# Mutating a nanobody against an Ancylobacter DUF1488 family protein

The target was a DUF1488 family protein from Ancylobacter.

Target sequence: MSDHHAGRGPDDMLQRRAVRFGVRGPQDIIDCFVSWDALDQLEGGGPAVNTSDRLARFERHRPAIEAAAMAKCRVTDAQPEAILLEASDVKPGTV

Starting nanobody: QVQLVESGGGLVQAGGSLRLSCAASGYTSSIDAMGWFRQAPGKEREGVAAMITDVPITLYADSVKGRFTISRDKGKNTVYLQMDSLKPEDTATYYCAAFWVGLSYDENIQWGQGTQVTVSS

This is the structural model for those sequences.
Amino acid sequence: MSDHHAGRGPDDMLQRRAVRFGVRGPQDIIDCFVSWDALDQLEGGGPAVNTSDRLARFERHRPAIEAAAMAKCRVTDAQPEAILLEASDVKPGTV
Amino acid sequence: QVQLVESGGGLVQAGGSLRLSCAASGYTSSIDAMGWFRQAPGKEREGVAAMITDVPITLYADSVKGRFTISRDKGKNTVYLQMDSLKPEDTATYYCAAFWVGLSYDENIQWGQGTQVTVSS
């Protein structure tokens, strides 16, 4: 069974400063957004320079981003209207 | 096909601390995340914390942010939950969970058997 999530995104959402994608919730596909800042922290090495760069970063980290969204759905909300992955969800680098 | 074994539960007074451990064994190389849930008597099971494999993403329920810390052993599928500043409302059975991306919602999680945490006032 392949990872068929109805083909939602990824879309770079400039006004939200986030990339939209989808994951399976308990009843339907849930809209998810990973912020540009969160993507930059996952990638390391500075901010993405344009949409093409951001979408490439999303694809490099896609399994982890999808796992994080799924886990957030399970941990923080039973059935949220949208799942937000923000920079605060990324563990600080050096502590 | 994994086995999840929790440990570290017990009785503690309010304001105290406990550290829970969960060791995953068996077919562990494909686990995408591990985390903790809890269930108090008469209430629904609720999420507590989760940690994503191989990336530094951690997630917490609002009720435990700032008090609980999830972590893992380097190179192993063992996760910990450090619980500080415990309150009576944290009393629950705590379950370890493992997550797999790409499966249906009902198939993407596996549970341990649970460990009891009791916080006396």

All structures and changes in binding described here were computed predictions, and none was checked by measurement.

## I52F+I57V+N108G

I52F+I57V+N108G ranked far lower than the starting design, which remained the template. Binder Ile52 and Ile57 in CDR2 had covered a nonpolar patch around target Ala68, while Asn108 in CDR3 had hydrogen-bonded to target Arg74. The candidate gave no reliable bound structure, so the cause stayed unclear.

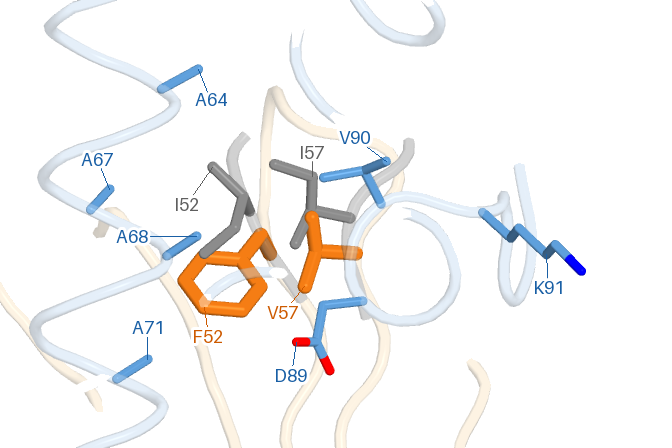
I57V and I52F near target Ala64, Ala68 and Val90, with old side chains gray, new ones orange and target residues blue. Each close-up shows one of several predicted models, with close polar atoms joined by dashes; the text goes by what most predictions agree on, which may be fewer bonds.

## I57Y+N108Q

I57Y+N108Q ranked about level with the template and was not kept. Tyr57 traded target Leu42 and Val90 for Leu85, and Gln108 added a hydrogen bond to the backbone of target Arg24. CDR2 lost its backbone bonds to target Asp89 and Lys91, perhaps cancelling any gain.

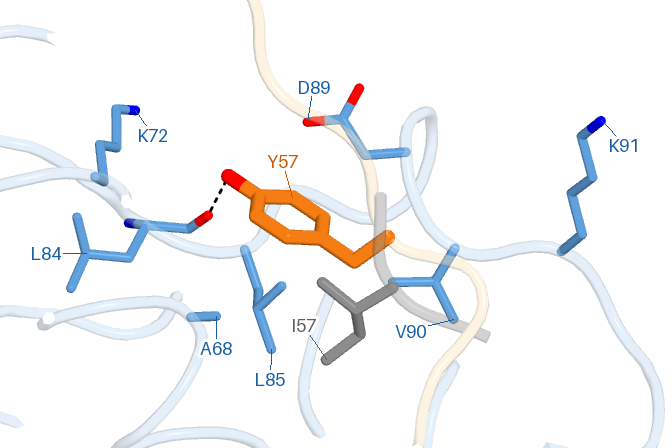
I57Y near target Ala68, Leu85 and Asp89.

## I52L+T58N+I109Q

This candidate, I52L+T58N+I109Q, ranked lower. In the template, Ile52 had rested on target Ala64, Ala67 and Ala68, Thr58 had paired backbones with target Asp89, and Ile109 had touched target Arg74. Without a trustworthy model of the complex, no single mutation could be blamed.

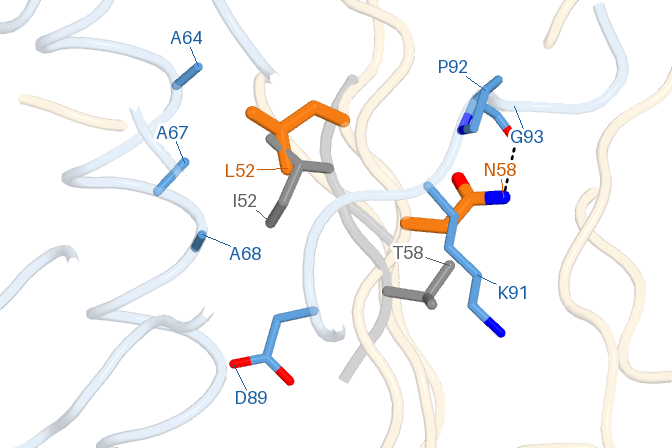
I52L and T58N near target Ala64, Ala68 and Asp89.

## D54E+F99L

D54E+F99L ranked higher and became the template. Binder position 54 made no lasting contact either way. Phe99 had leaned on target Arg74, whereas Leu99 sat against target Met70 and Ala71. Binder Val55 also picked up target Leu42, and binder Tyr105 reached Met70. Leucine plausibly suited that nonpolar helix face, though neither mutation was tested alone.

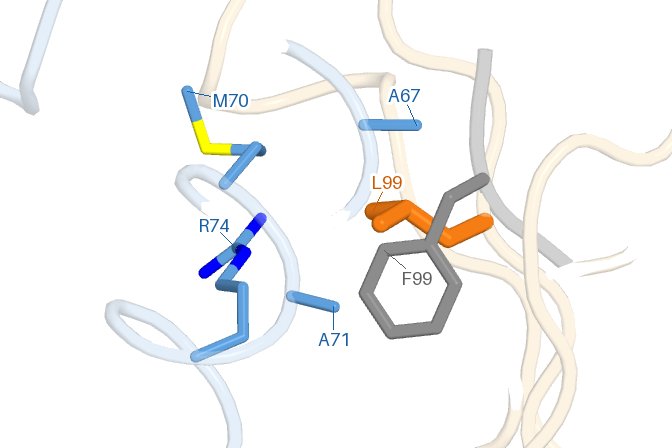
F99L near target Met70, Ala71 and Arg74.

## L59E+Y105E

With L59E+Y105E, the design ranked lower. Glu59 still touched target Ala71 and Lys72 but put a negative charge beside target Asp89. Glu105 gave up the tyrosine's contacts, including target Gly25, Pro26 and Arg74, and the nanobody shifted. Both repulsion and lost packing probably contributed.

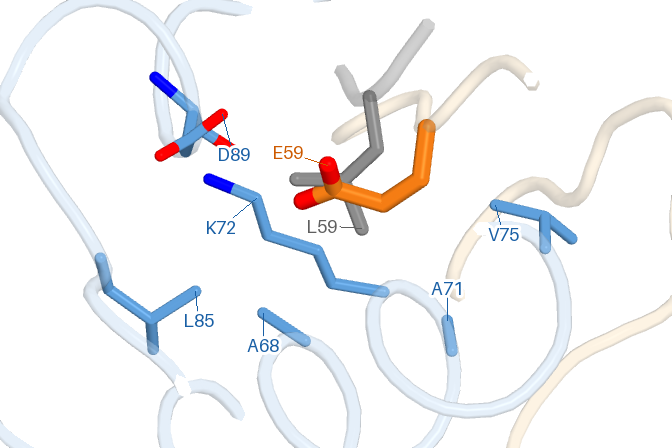
L59E near target Ala71, Lys72 and Asp89.

## P56D

P56D alone ranked lower. Pro56 had formed a backbone hydrogen bond with target Lys91, but Asp56 only grazed that loop, and binder Ile57 lost target Asp89. Proline's rigid ring may have held CDR2 in a shape that matched the loop.

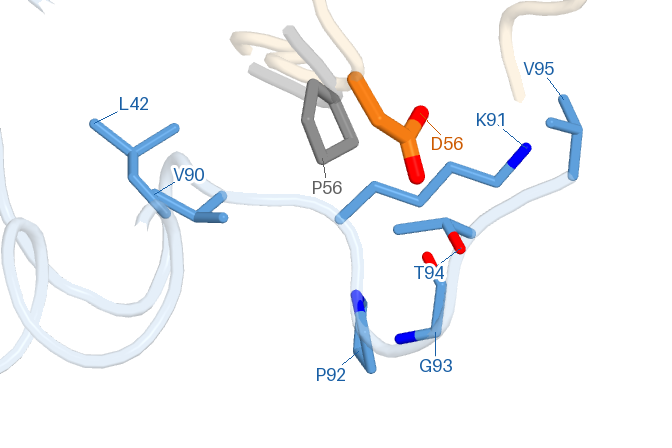
P56D near target Leu42, Val90 and Lys91.

## Y105S

Y105S ranked lower than the template. Serine kept no stable contact where the tyrosine had spanned target Gly25, Pro26, Met70, Cys73 and Arg74. Binder Asn108 also lost its bond to Arg74, and framework Phe37 lost target Val75. The aromatic ring's reach apparently mattered.

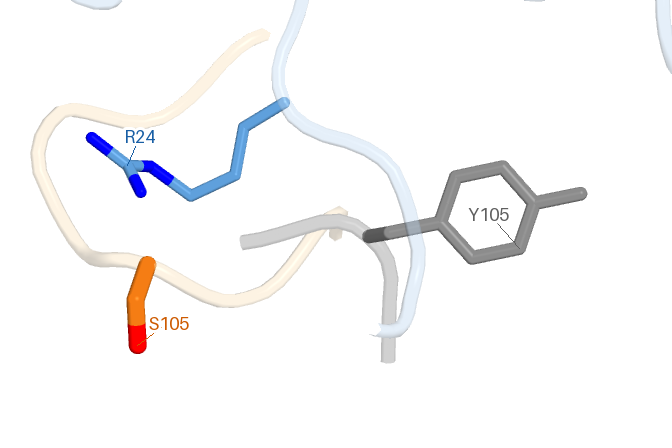
Y105S near target Arg24, with the old binder overlaid on the new pose.

## V55I

V55I ranked higher and was carried forward. Ile55 kept valine's contacts with target Leu42 and Ala64 and added Ile65, while neighboring binder Pro56 gained target Leu42 and Thr94. One extra carbon seemingly filled this hydrophobic patch more completely.

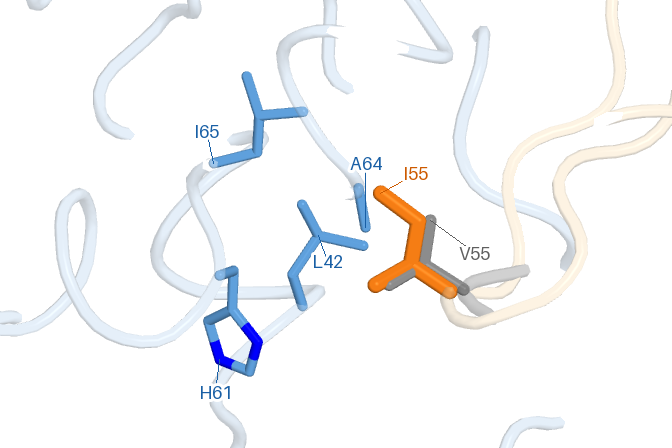
V55I near target Leu42, Ala64 and Ile65.

## L59K

The L59K candidate ranked far lower and could not be placed reliably on the target. Leu59 had lain against target Ala71, Lys72 and Asp89. Together with the earlier glutamate, this suggested that the site preferred a nonpolar side chain to either charge, despite its charged neighbors.

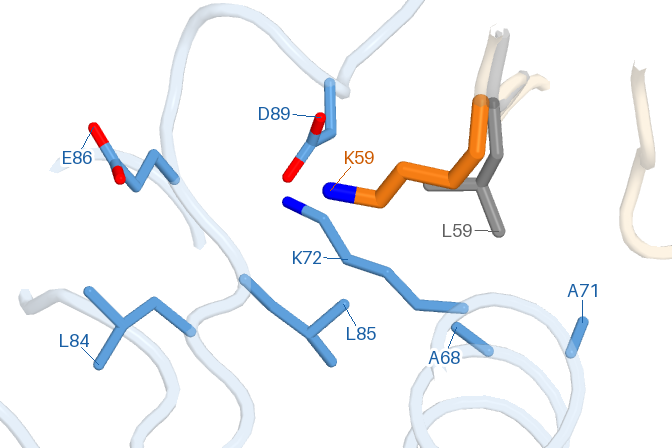
L59K overlaid on the template's pose, near target Ala71, Lys72 and Asp89.

## I55L+I57L

I55L+I57L ranked lower. Leu55 lost target Ile65, Leu57 lost target Leu42 and Val90, and binder Pro56 lost its packing and its bond to target Lys91. Leucine and isoleucine are isomers, so branching position probably counted here as well as hydrophobicity.

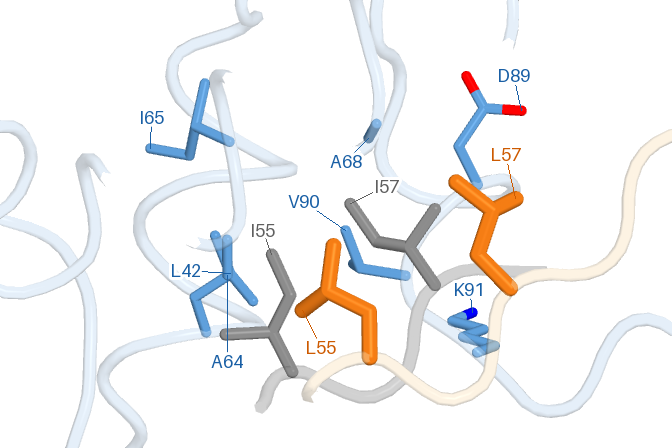
I55L and I57L near target Leu42, Ile65 and Val90.

## T58Y+N108E

T58Y+N108E left the ranking about unchanged, and the template stayed. Tyr58 preserved the backbone bond to target Asp89 and the contact with target Lys91. Glu108 lost asparagine's bond to target Arg74 and merely brushed Met70, so the opposite charges produced no salt bridge.

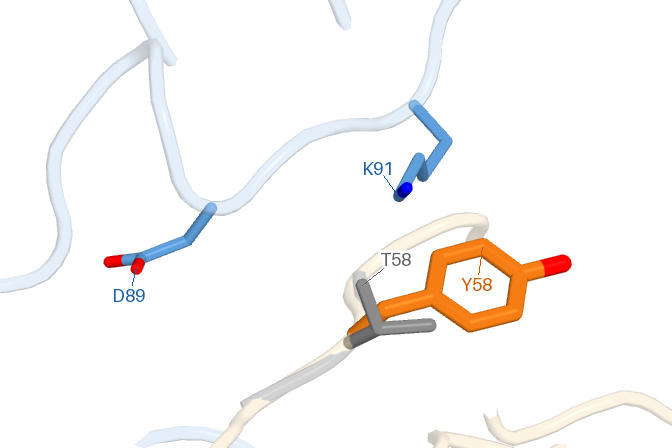
T58Y near target Asp89 and Lys91.

## W100Y

W100Y ranked about the same and was not adopted. Neither aromatic side chain at this CDR3 position touched the target consistently, which likely explained the indifference.

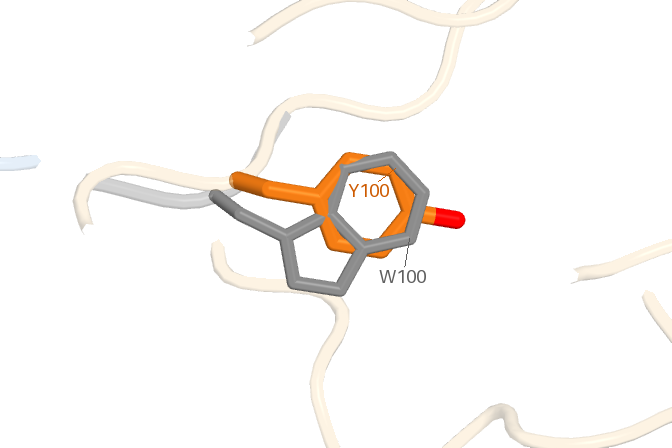
W100Y, with no target residue close enough to draw.

## V101L

V101L roughly tied with the template and was set aside. Leu101 kept target Ala67 and added Glu66, while binder Pro56 lost target Thr94. The longer side chain brought no evident net benefit.

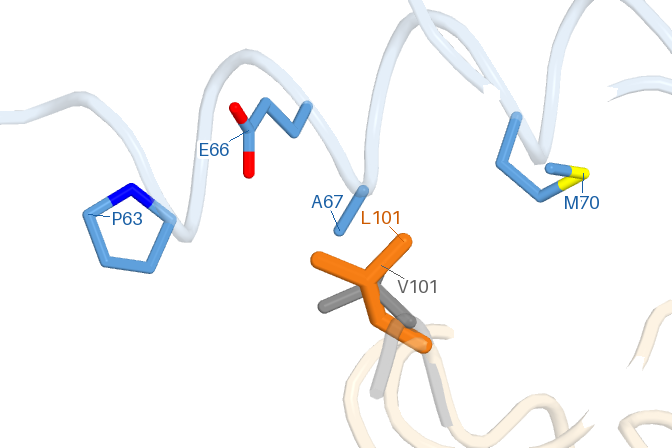
V101L near target Glu66, Ala67 and Met70.

## T58I+N108T+I109W

T58I+N108T+I109W ranked higher and became the template. Ile58 retained its bond to target Asp89 and its contact with Lys91, and added Thr94. Thr108 exchanged the bond to target Arg74 for packing against Met70, and Trp109 covered target Ala71 as well as Arg74. Broader packing may have outweighed the lost hydrogen bonds, including one from binder Tyr105 to Arg74, but the mutations' contributions could not be separated.

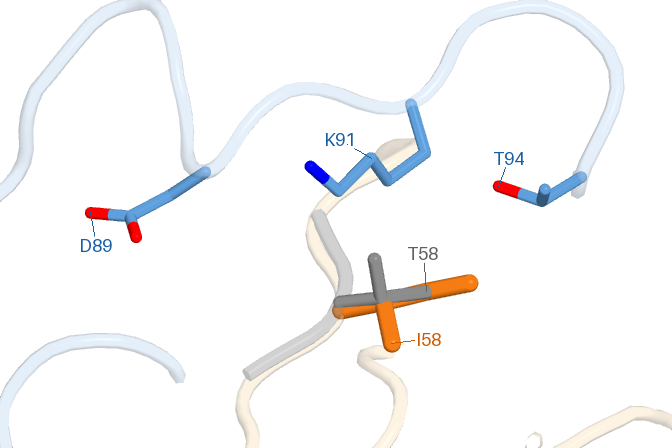
T58I near target Asp89, Lys91 and Thr94.

## P56D+I58W

P56D+I58W ranked far lower. Both backbone bonds survived, but Asp56 lacked proline's contacts with target Leu42 and Val95, and Trp58 touched target Pro92 instead of Thr94. P56D had already hurt by itself, making it a likely contributor.

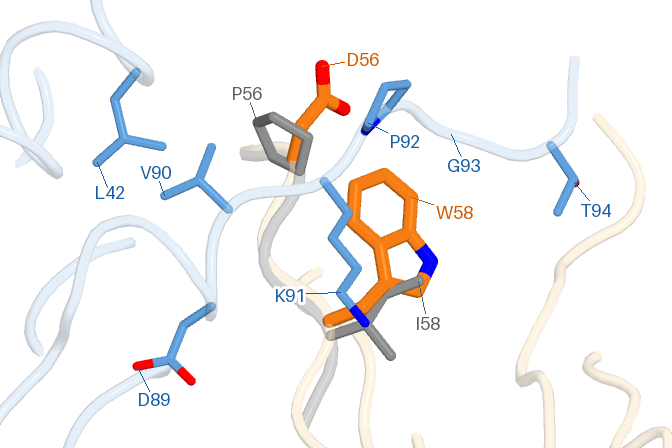
P56D and I58W near target Leu42, Lys91 and Pro92.

## P56G+I58F

The pair P56G+I58F ranked far lower. The backbone bonds persisted, yet Gly56 lost target Leu42 and Val95, Phe58 swapped target Thr94 for Gly93, and binder Ile55 lost target Ile65. Backbone pairing evidently was not enough, and flexible glycine may have loosened CDR2.

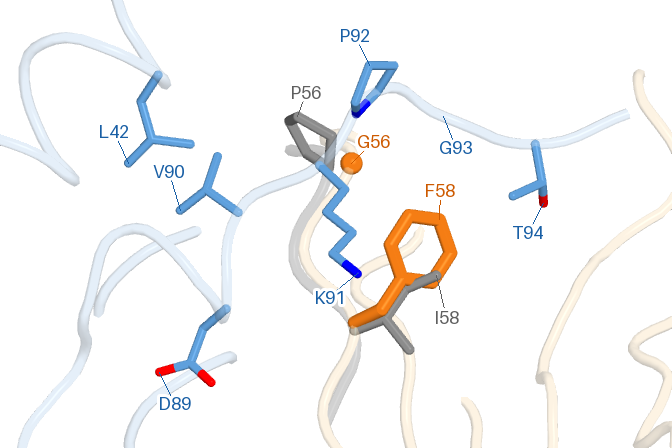
P56G and I58F near target Leu42, Lys91 and Gly93.

## P56G+L59Q+V101Y

P56G+L59Q+V101Y ranked far lower, with no dependable bound structure. It removed the proline, made position 59 polar, and enlarged a valine that had fitted against target Glu66, Ala67 and Met70. Earlier candidates cast suspicion on the first two mutations without clearing the third.

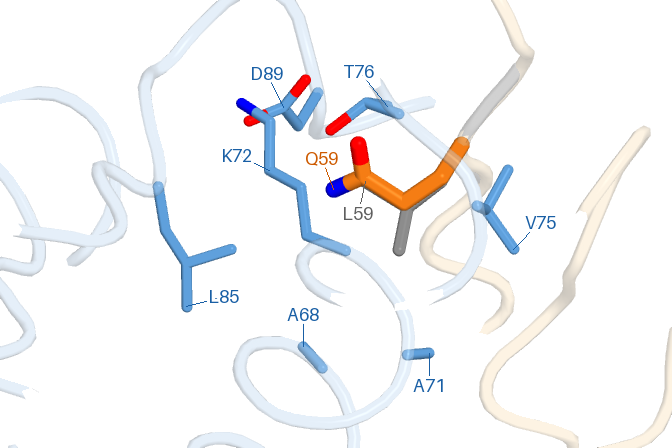
L59Q overlaid on the template's pose, near target Ala71, Lys72 and Asp89.

## I52A+V101T+W109L

Combining I52A+V101T+W109L gave a far lower rank. Ile52 had covered target Ala64, Ala67 and Ala68, but Ala52 scarcely reached the last of these. Thr101 lost target Glu66, and Leu109 lost target Ala71. New contacts elsewhere, including a hydrogen bond from binder Thr108 to target Arg74, apparently could not replace that packing.

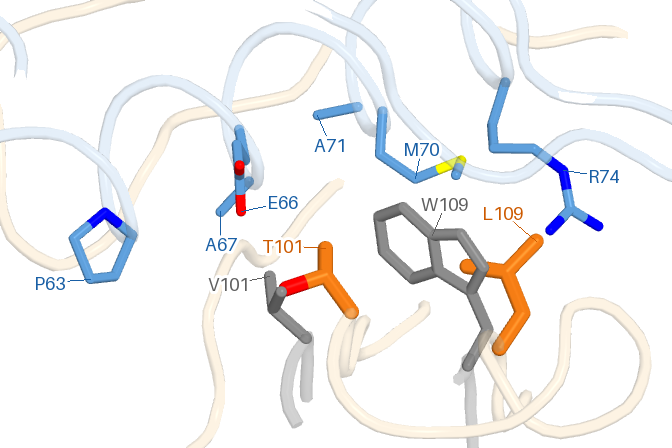
V101T and W109L near target Glu66, Ala71 and Arg74.

## I57V+L99F+V101L

I57V+L99F+V101L ranked far lower. The shorter Val57 lost target Leu42, Phe99 kept target Ala67 and Met70, and Leu101 retained only target Glu66. V101L had been neutral on an earlier template, so the other mutations seemed likelier causes.

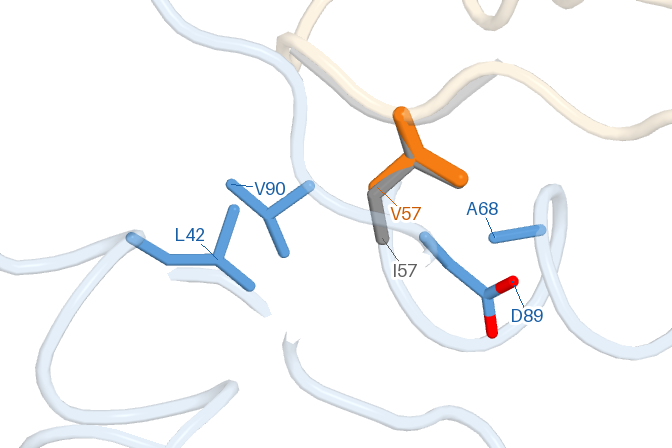
I57V near target Leu42, Ala68, Asp89 and Val90.

## The final design and what the target favored

The best design carried D54E+V55I+T58I+F99L+N108T+I109W. It ranked far higher than the start, and its interface was predicted with confidence.

Final sequence: QVQLVESGGGLVQAGGSLRLSCAASGYTSSIDAMGWFRQAPGKEREGVAAMITEIPIILYADSVKGRFTISRDKGKNTVYLQMDSLKPEDTATYYCAALWVGLSYDETWQWGQGTQVTVSS

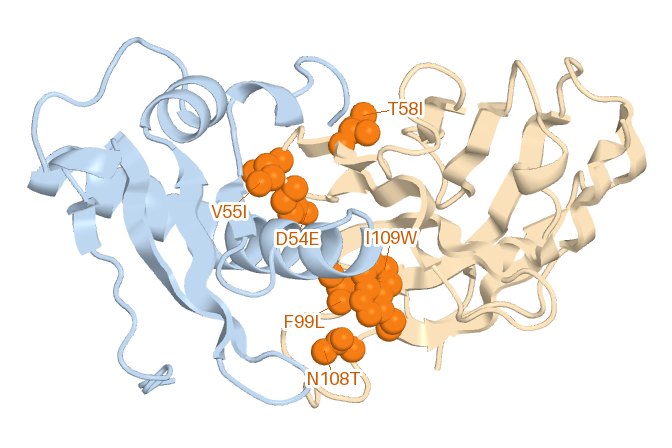
The final complex, with the target pale blue, the binder pale orange and side chains that differ from the start as orange spheres.

The predictions favored a closely fitted, nonpolar CDR2. Binder Ile52 covered the alanines of the target helix, Ile55 and Ile57 met target Leu42, and Leu59 lay against target Ala71 and Lys72. Binder Pro56 and Ile58 combined packing with backbone bonds to target Lys91 and Asp89, respectively.

In CDR3, they favored Leu99, Val101 and Thr108 around target Met70, aromatic Tyr105 on target Gly25 and Pro26, and bulky Trp109 across target Ala71 and Arg74. Binder positions 100 and 108 appeared more tolerant.

The predictions argued against replacing binder Pro56, charging position 59 or removing the ring at 105. Shrinking or rebranching the isoleucines at 52, 55 and 57 also looked unfavorable, although that evidence came mostly from combined mutations.